The target is an antibiotic biosynthesis monooxygenase.

Target sequence: MIKVLIERVIAEGLEVPYEAAARNILQRAIQSPGYLFGESFIDMQRPNYRFVIVTWQNYHSWERWEQSPERRECLDAFAPLLLEEEKITLLEPL

Starting nanobody binder, numbered sequentially along the chain: QVQLQESGGGLVQPGGSLRLSCAASGTDIALLGMGWYRQAPGKERELVASIDVSGDLLYAESVEGRFTISRDNVKNTLYLQMNSLKPEDTAMYYCRDFETFSWGQGTQVTVSS

Computed backbone of the complex, before any changes:
């Protein structure tokens, strides 16, 4: 079991379209083999900083989703909404 | 390697107009989505306008009806026509393509009476 931390920085005032795009990519990921769980978070002091923590069964399940055409298509919808490329950190239990 | 250079900023009176240009090299802008962003002192960058590969347009509510994004694929240049300028439009303006997420130096727009 691994956790994937995803960090996104949203351009000012684009919260509604961001949340729609984030919901769509989550709905696609849920259908992918090895998806377990996901949560979305906001930085309490900087609300344009968004975080998602997703739990996958293993690295290979995450890698298959990460490299999929489905994920790429979803990311194209994020591009105008973000100020920088999303940052992905892979985490394993201690 | 994509390079973007903004120009056309300056000092203008309220109600005035400016046309910003973003010259691109190292890519064909017809194949990319692109956008204009701005940042006022002490604020985060905001999207002003964007055009995707299909030509679909998006404008921030604060500029809709006053600003027009366009591109000239022959000159490989993105434009922002800014009309009816207000003091709150004062900011550094940046262009960006949607693949690199790199920012240039920008061009300053100052609207002052």
């Amino acid at each position: 079991m691994i956790k994937v931390l995803i960090e996104r920085v949203i351009a000012e005032g684009l919260e509604v379209p961001y949340e729609a795009a984030a919901r769509n990519i989550l709905q696609r990921a849920i259908q992918s083999p090895g998806y377990l769980f996901g949560e979305s978070f906001i930085d309490m002091q900087r609300p344009n900083y968004r975080f998602v923590i997703v739990t996958w069964q293993n690295y290979h399940s995450w890698e298959r989703w990460e490299q999929s055409p489905e994920r790429r298509e979803c990311l194209d919808a994020f591009a105008p909404l973000l100020l920088e490329e999303e940052k992905i950190t892979l985490l394993e239990p201690l | 390697q994509v390079q973007l250079q903004e120009s056309g900023g300056g000092l203008v009176q309220p109600g005035g107009s400016l046309r910003l240009s973003c010259a691109a090299s190292g890519t064909d802008i017809a194949l990319l989505g692109m956008g204009w962003y701005r940042q006022a002192p002490g604020k985060e960058r905001e999207l002003v306008a964007s055009i995707d590969v299909s030509g679909d347009l998006l404008y921030a509510e604060s500029v809709e009806g006053r600003f027009t994004i366009s591109r000239d694929n022959v000159k490989n240049t993105l434009y922002l026509q800014m009309n009816s300028l207000k003091p709150e439009d004062t900011a550094m303006y940046y262009c960006r393509d949607f693949e690199t997420f790199s920012w240039g130096q920008g061009t300053q727009v100052t609207v002052s009476s």

All structures and binding effects here are computational predictions, not experimental measurements.

## Design 1

Would F101->R hurt how this binder sticks to the target?

Prediction: Yes, it should hurt.

In the binder's CDR3 loop, F101 rests against target A79, L82, E84 and E85. Arginine might seem suited to those glutamates, but the variant has no reliable placement, suggesting that the ring's packing matters more. The starting design remains the incumbent.

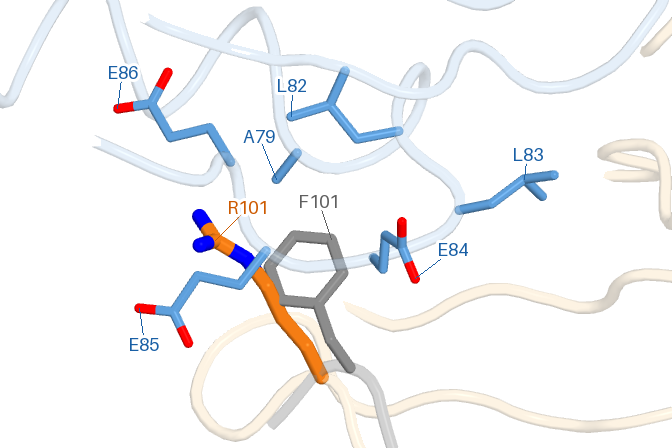
F101->R near target A79, L82, E84 and E85, with the old side chain gray, the new one orange and target residues blue. These views use one predicted model apiece and draw its polar contacts as dashes; a bond that most other predictions lack is treated as absent in the text.

## Design 2

Does R96->N make this binder stickier?

Prediction: No, less sticky.

R96, also in CDR3, hydrogen-bonds to the backbone of target A79 and L82. Asparagine can donate hydrogen bonds too, but is probably too short to make these. Its binding mode is uncertain, and the incumbent stays.

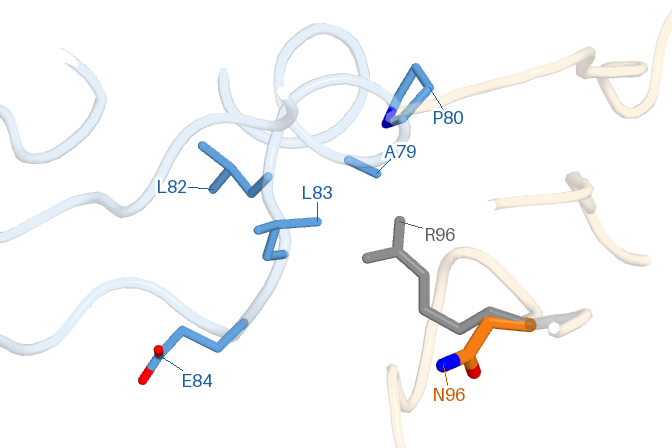
R96->N laid onto the earlier pose, near target A79 and L82.

## Design 3

Up, down or flat: where does binding go with R96->V + F98->L + F101->Y?

Prediction: Down.

Three CDR3 contacts change together. Valine cannot make R96's hydrogen bonds, leucine replaces a ring lying on target A79 and P80, and tyrosine adds a hydroxyl at 101. No convincing complex emerges, and no single mutation can be blamed. All three are dropped.

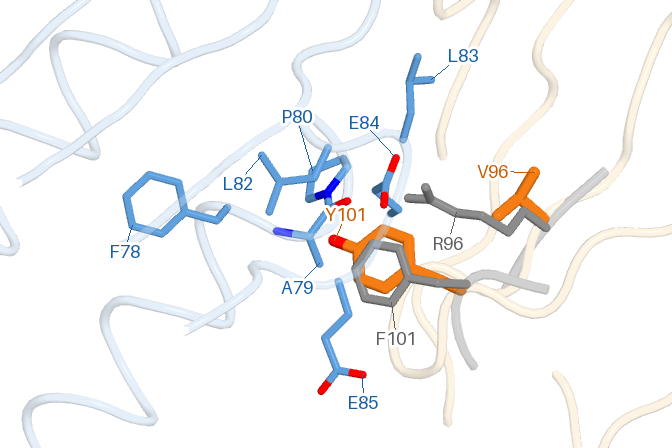
F101->Y and R96->V laid onto the earlier pose, near target A79, L82, E84 and E85.

## Design 4

What is the verdict on F101->Y alone: tighter, looser or the same?

Prediction: About the same.

Tyrosine preserves the aromatic ring, which may be why it is tolerated, though the placement is too uncertain to read contacts from. This hints that the other two mutations caused the previous loss. The incumbent keeps F101.

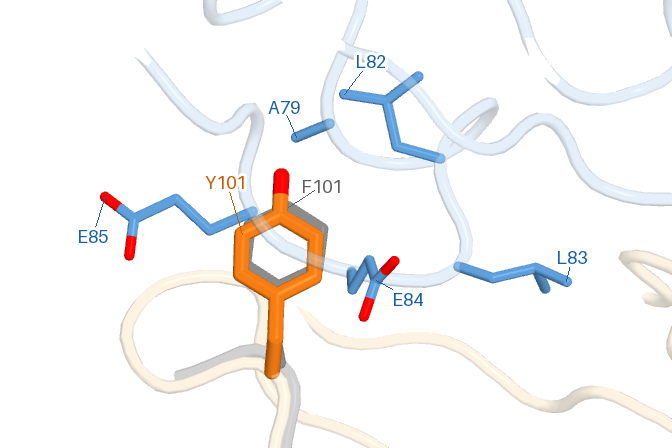
F101->Y beside target A79, L82, E84 and E85.

## Design 5

Would F98->N be a gain or a loss for binding?

Prediction: A large gain.

Binder F98 lies against target A79 and P80, whereas asparagine only grazes them. Binder R96 gains a third backbone hydrogen bond, to target L83, as binder W103 loses its hold on that residue. Binder L58 meets target P80, and binder E99 comes near the like-charged target D76. Removing the ring may let CDR3 settle better. This becomes the incumbent.

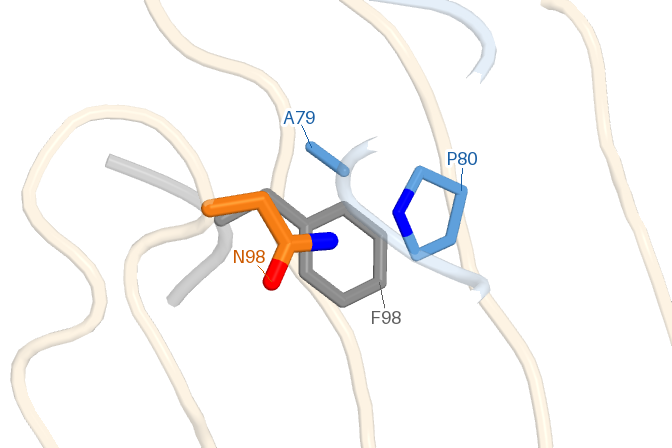
F98->N beside target A79 and P80.

## Design 6

Would E99->R weaken the binder's grip?

Prediction: No, it should help.

In CDR3, E99 forms a salt bridge with target R72 but sits near target D76. Arginine reverses this, pairing with D76 and facing repulsion from R72. Elsewhere, binder L58 eases off target P80 and binder E46 nears the like-charged target E12. Arginine may win because this face of the target is acidic overall. The incumbent now carries N98 and R99.

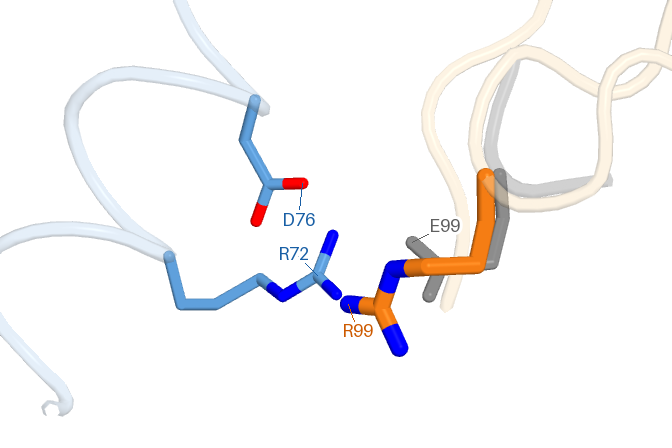
E99->R with target R72 and D76.

## Design 7

Does F101->Y make the new incumbent stickier?

Prediction: No, about equally sticky.

This time the contacts are readable: tyrosine covers target A79, L82, E84 and E85 just as phenylalanine does. The ring seems to do the work, with the hydroxyl adding little. F101 stays.

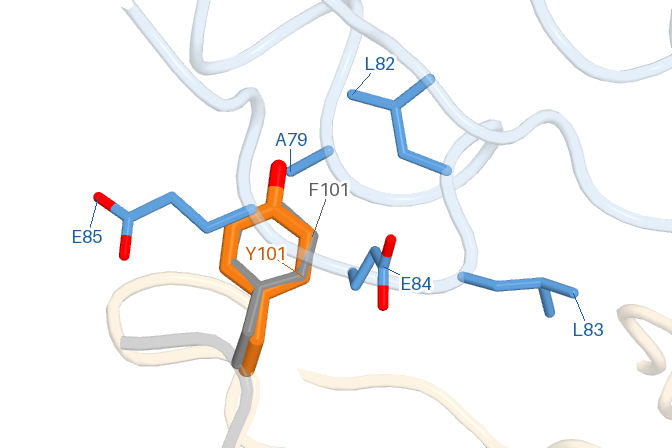
F101->Y next to target A79, L82, E84 and E85.

## Design 8

Does R96->Y + R99->V + F101->L send binding up, down or leave it flat?

Prediction: Down, by a lot.

The backbone hydrogen bonds from 96, the salt bridge from 99 and the ring at 101 all disappear, and the binder is modelled in a different position. Its Y96 brushes target M1, L36, F37 and T55, its L101 meets target M1, and its V99 has no lasting partner. Losing these anchors together probably unseats it. The incumbent stands.

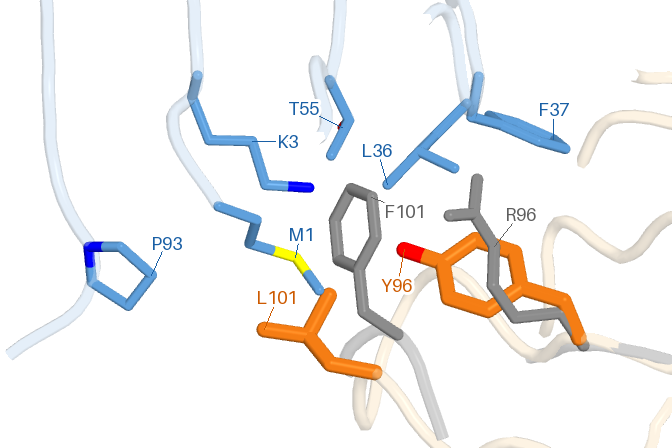
F101->L and R96->Y near target M1, L36, F37 and T55, with the old binder laid onto the new pose.

## Design 9

Is binding tighter, looser or the same with L32->V + S54->D + N98->L?

Prediction: Much looser.

Binder positions 32 in CDR1 and 54 in CDR2 make no stable target contact before or after. Leucine at 98 restores packing on target A79 and P80, and binder L58 returns to P80. Position 98 is the natural suspect, although the other mutations could act indirectly. None is kept.

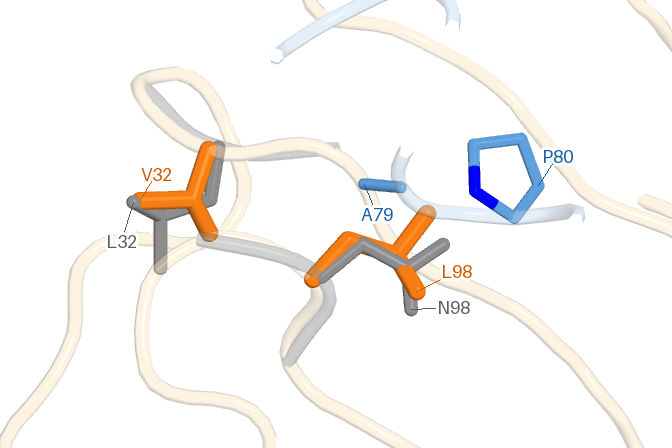
N98->L and L32->V, with target A79 and P80.

## Design 10

Is L58->H + R96->Q + N98->K a gain or a loss?

Prediction: A heavy loss.

In the incumbent, CDR2's L58 skims target P80 and L81, while R96 bonds to the backbone of target A79, L82 and L83. The variant cannot be placed with confidence. Glutamine may fail to replace those bonds, or lysine may fit poorly at 98, but the effects cannot be separated. The incumbent is unchanged.

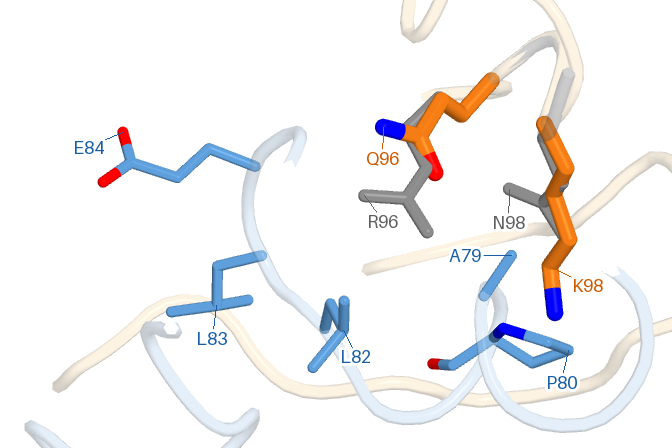
R96->Q and N98->K laid onto the earlier pose, near target A79, P80, L82 and L83.

## Design 11

Would N98->I hurt binding?

Prediction: Yes, badly.

Isoleucine presses on target A79 and P80. Binder F101 and W103 gain contact with target L83, and binder R45 forms a backbone hydrogen bond with target E12. However, binder R96 loses its bond to L83 and binder S50 leaves P80. Packing at 98 may push the binder out of a better seat, despite the added contacts. N98 stays.

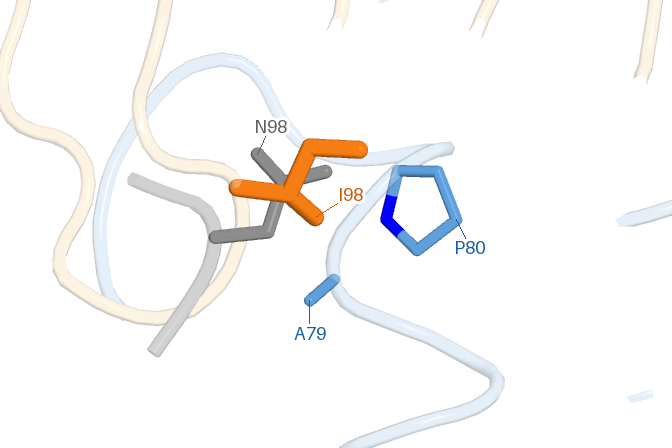
N98->I beside target A79 and P80.

## Design 12

Is the binder stickier with F101->M?

Prediction: No, far less sticky.

Methionine still reaches target A79, E84 and E85 but misses L82, and binder R99 loses its salt bridge to target D76. A flexible hydrophobic chain seems a poor substitute for a broad, rigid ring. The incumbent keeps F101.

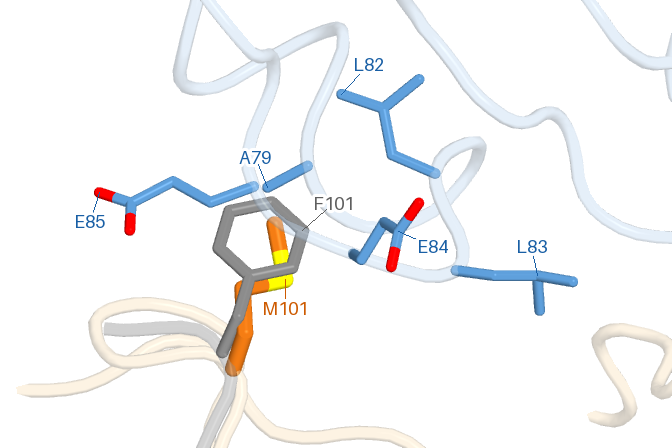
F101->M near target A79, L82, E84 and E85.

## Design 13

Up, down or flat: how does S50->E affect binding?

Prediction: Sharply down.

Binder S50, in CDR2, sits against target P80. Glutamate keeps that contact, but puts a larger, charged group against a nonpolar ring that cannot pair with it. Binder R99 also loses its bridge to target D76, suggesting a wider disturbance. The mutation is dropped.

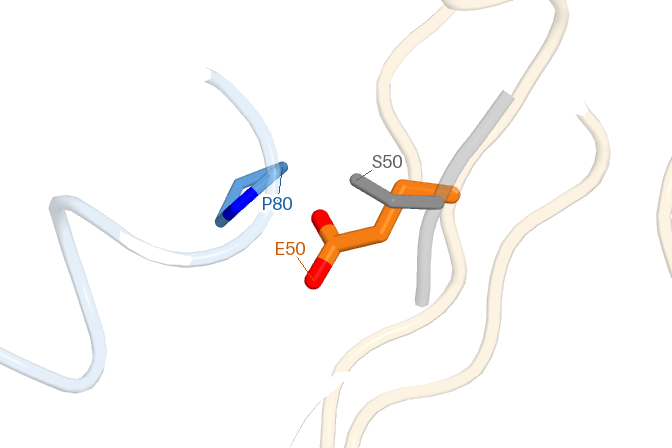
S50->E beside target P80.

## Design 14

What is the verdict on R96->H: tighter, looser or the same?

Prediction: Much looser.

No dependable binding position is found. Histidine is shorter and mostly neutral, so it probably cannot bridge the backbone of target A79, L82 and L83 as arginine's guanidinium group does. R96 stays.

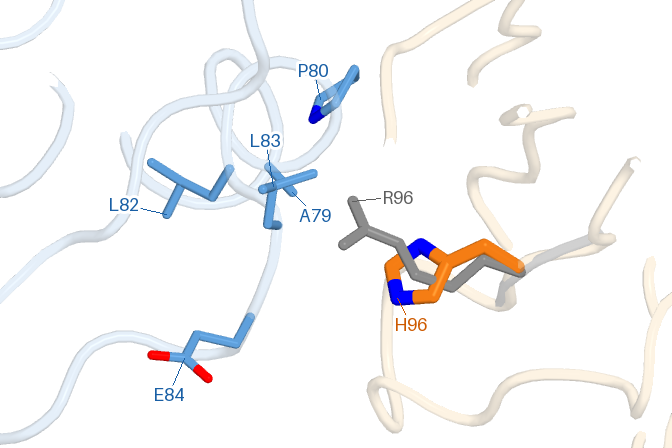
R96->H laid onto the earlier pose, near target A79, L82 and L83.

## Design 15

Would N98->K alone be a gain or a loss?

Prediction: A large loss.

Target D76 is nearby, yet the lysine variant yields no trustworthy complex, so contacts cannot explain the result. A long, charged chain may be hard to fit beside target A79 and P80. This mutation could by itself account for design 10. The incumbent holds.

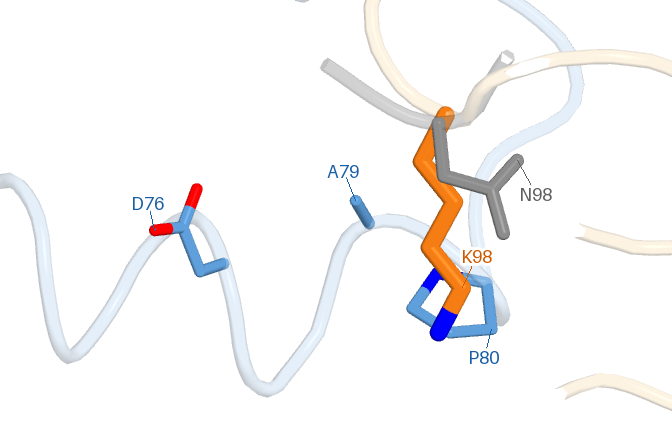
N98->K laid onto the earlier pose, near target D76, A79 and P80.

## Design 16

Would D52->N + L58->R + T100->H hurt how the binder sticks?

Prediction: No, it should help.

In CDR2, R58 packs against target L81, which leucine only skimmed, while position 52 has no stable contact either way. In CDR3, H100 gives up threonine's faint touch on target E85. Binder E46 also moves away from target E12. The new packing and a more positive charge near an acidic surface could both contribute, but no mutation is isolated. All three join the incumbent.

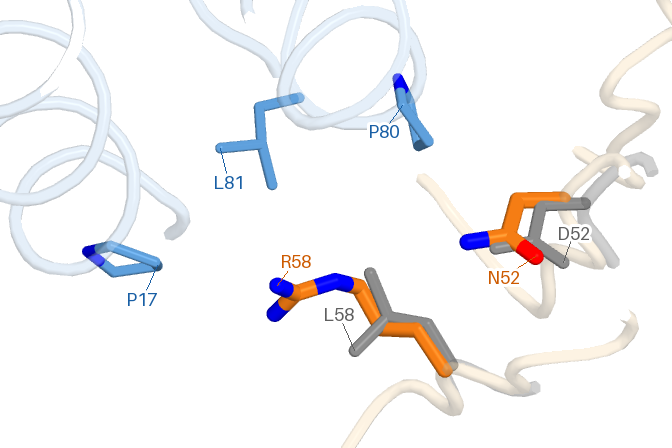
L58->R and D52->N, with target P17, P80 and L81.

## Design 17

Does N98->H make this incumbent stickier?

Prediction: No, much less sticky.

Histidine lies against target A79 and P80, and binder L47 also meets P80. Meanwhile, binder S50 loses P80 and binder R58 loses target L81. Polarity alone seems insufficient at 98, where a ring may pry these neighbors away. N98 is retained.

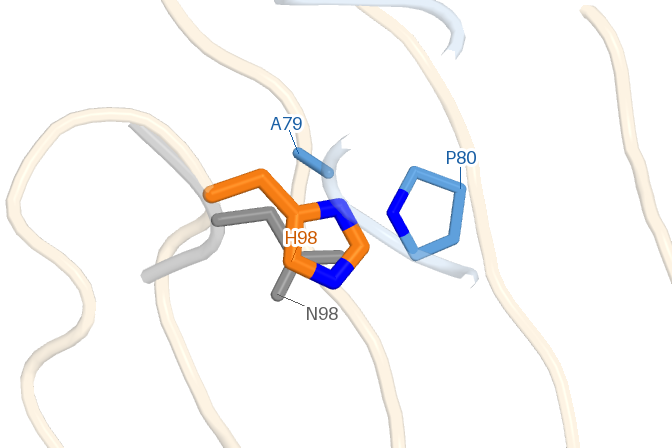
N98->H beside target A79 and P80.

## Design 18

Does binding go up, down or stay flat with S50->A?

Prediction: Essentially flat.

Alanine sits against target P80 as serine does, so the hydroxyl appears dispensable. Together with the glutamate result, this suggests that position 50 needs something small and uncharged. The incumbent keeps S50.

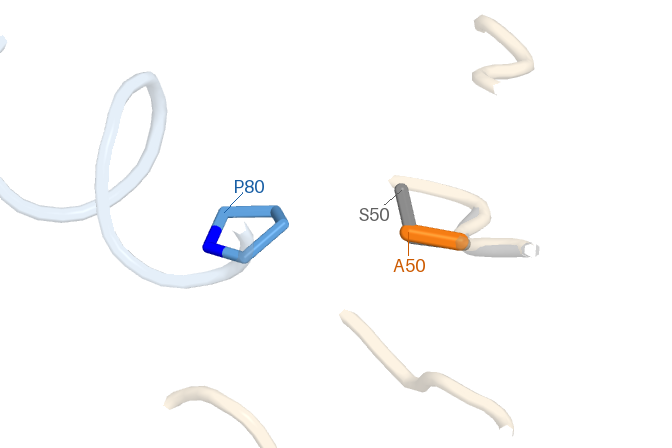
S50->A beside target P80.

## What this target wants

The best overall is design 16, predicted to bind far better than the start. It carries D52->N + L58->R + F98->N + E99->R + T100->H.

Final sequence: QVQLQESGGGLVQPGGSLRLSCAASGTDIALLGMGWYRQAPGKERELVASINVSGDLRYAESVEGRFTISRDNVKNTLYLQMNSLKPEDTAMYYCRDNRHFSWGQGTQVTVSS

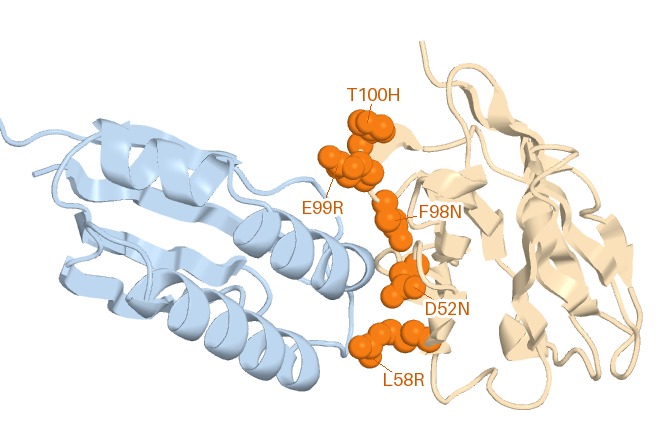
The final complex, with the target pale blue, the binder pale orange and side chains that differ from the start as orange spheres.

The predictions favor a binder centered on the target stretch from A79 to E85. They favor arginine at binder position 96, bonding to the backbone of target A79, L82 and L83, and an aromatic ring at 101, either phenylalanine or tyrosine, covering target A79, L82, E84 and E85. Binder Y37 bonds to the backbone of target P80 and binder L47 rests on target L14, though neither is varied here.

Around target P80, they favor a light touch: asparagine at binder position 98 and serine or alanine at 50. Arginine is preferred to glutamate at 99, although in the final complex it lies against target R72 and the D76 salt bridge is not evident. Binder R58 on target L81 is supported only together with N52 and H100.

The predictions argue against replacing the binder's R96, removing its ring at 101, putting glutamate at 50, or filling 98 with a hydrophobic, ring-shaped or long charged side chain, even when that adds contact.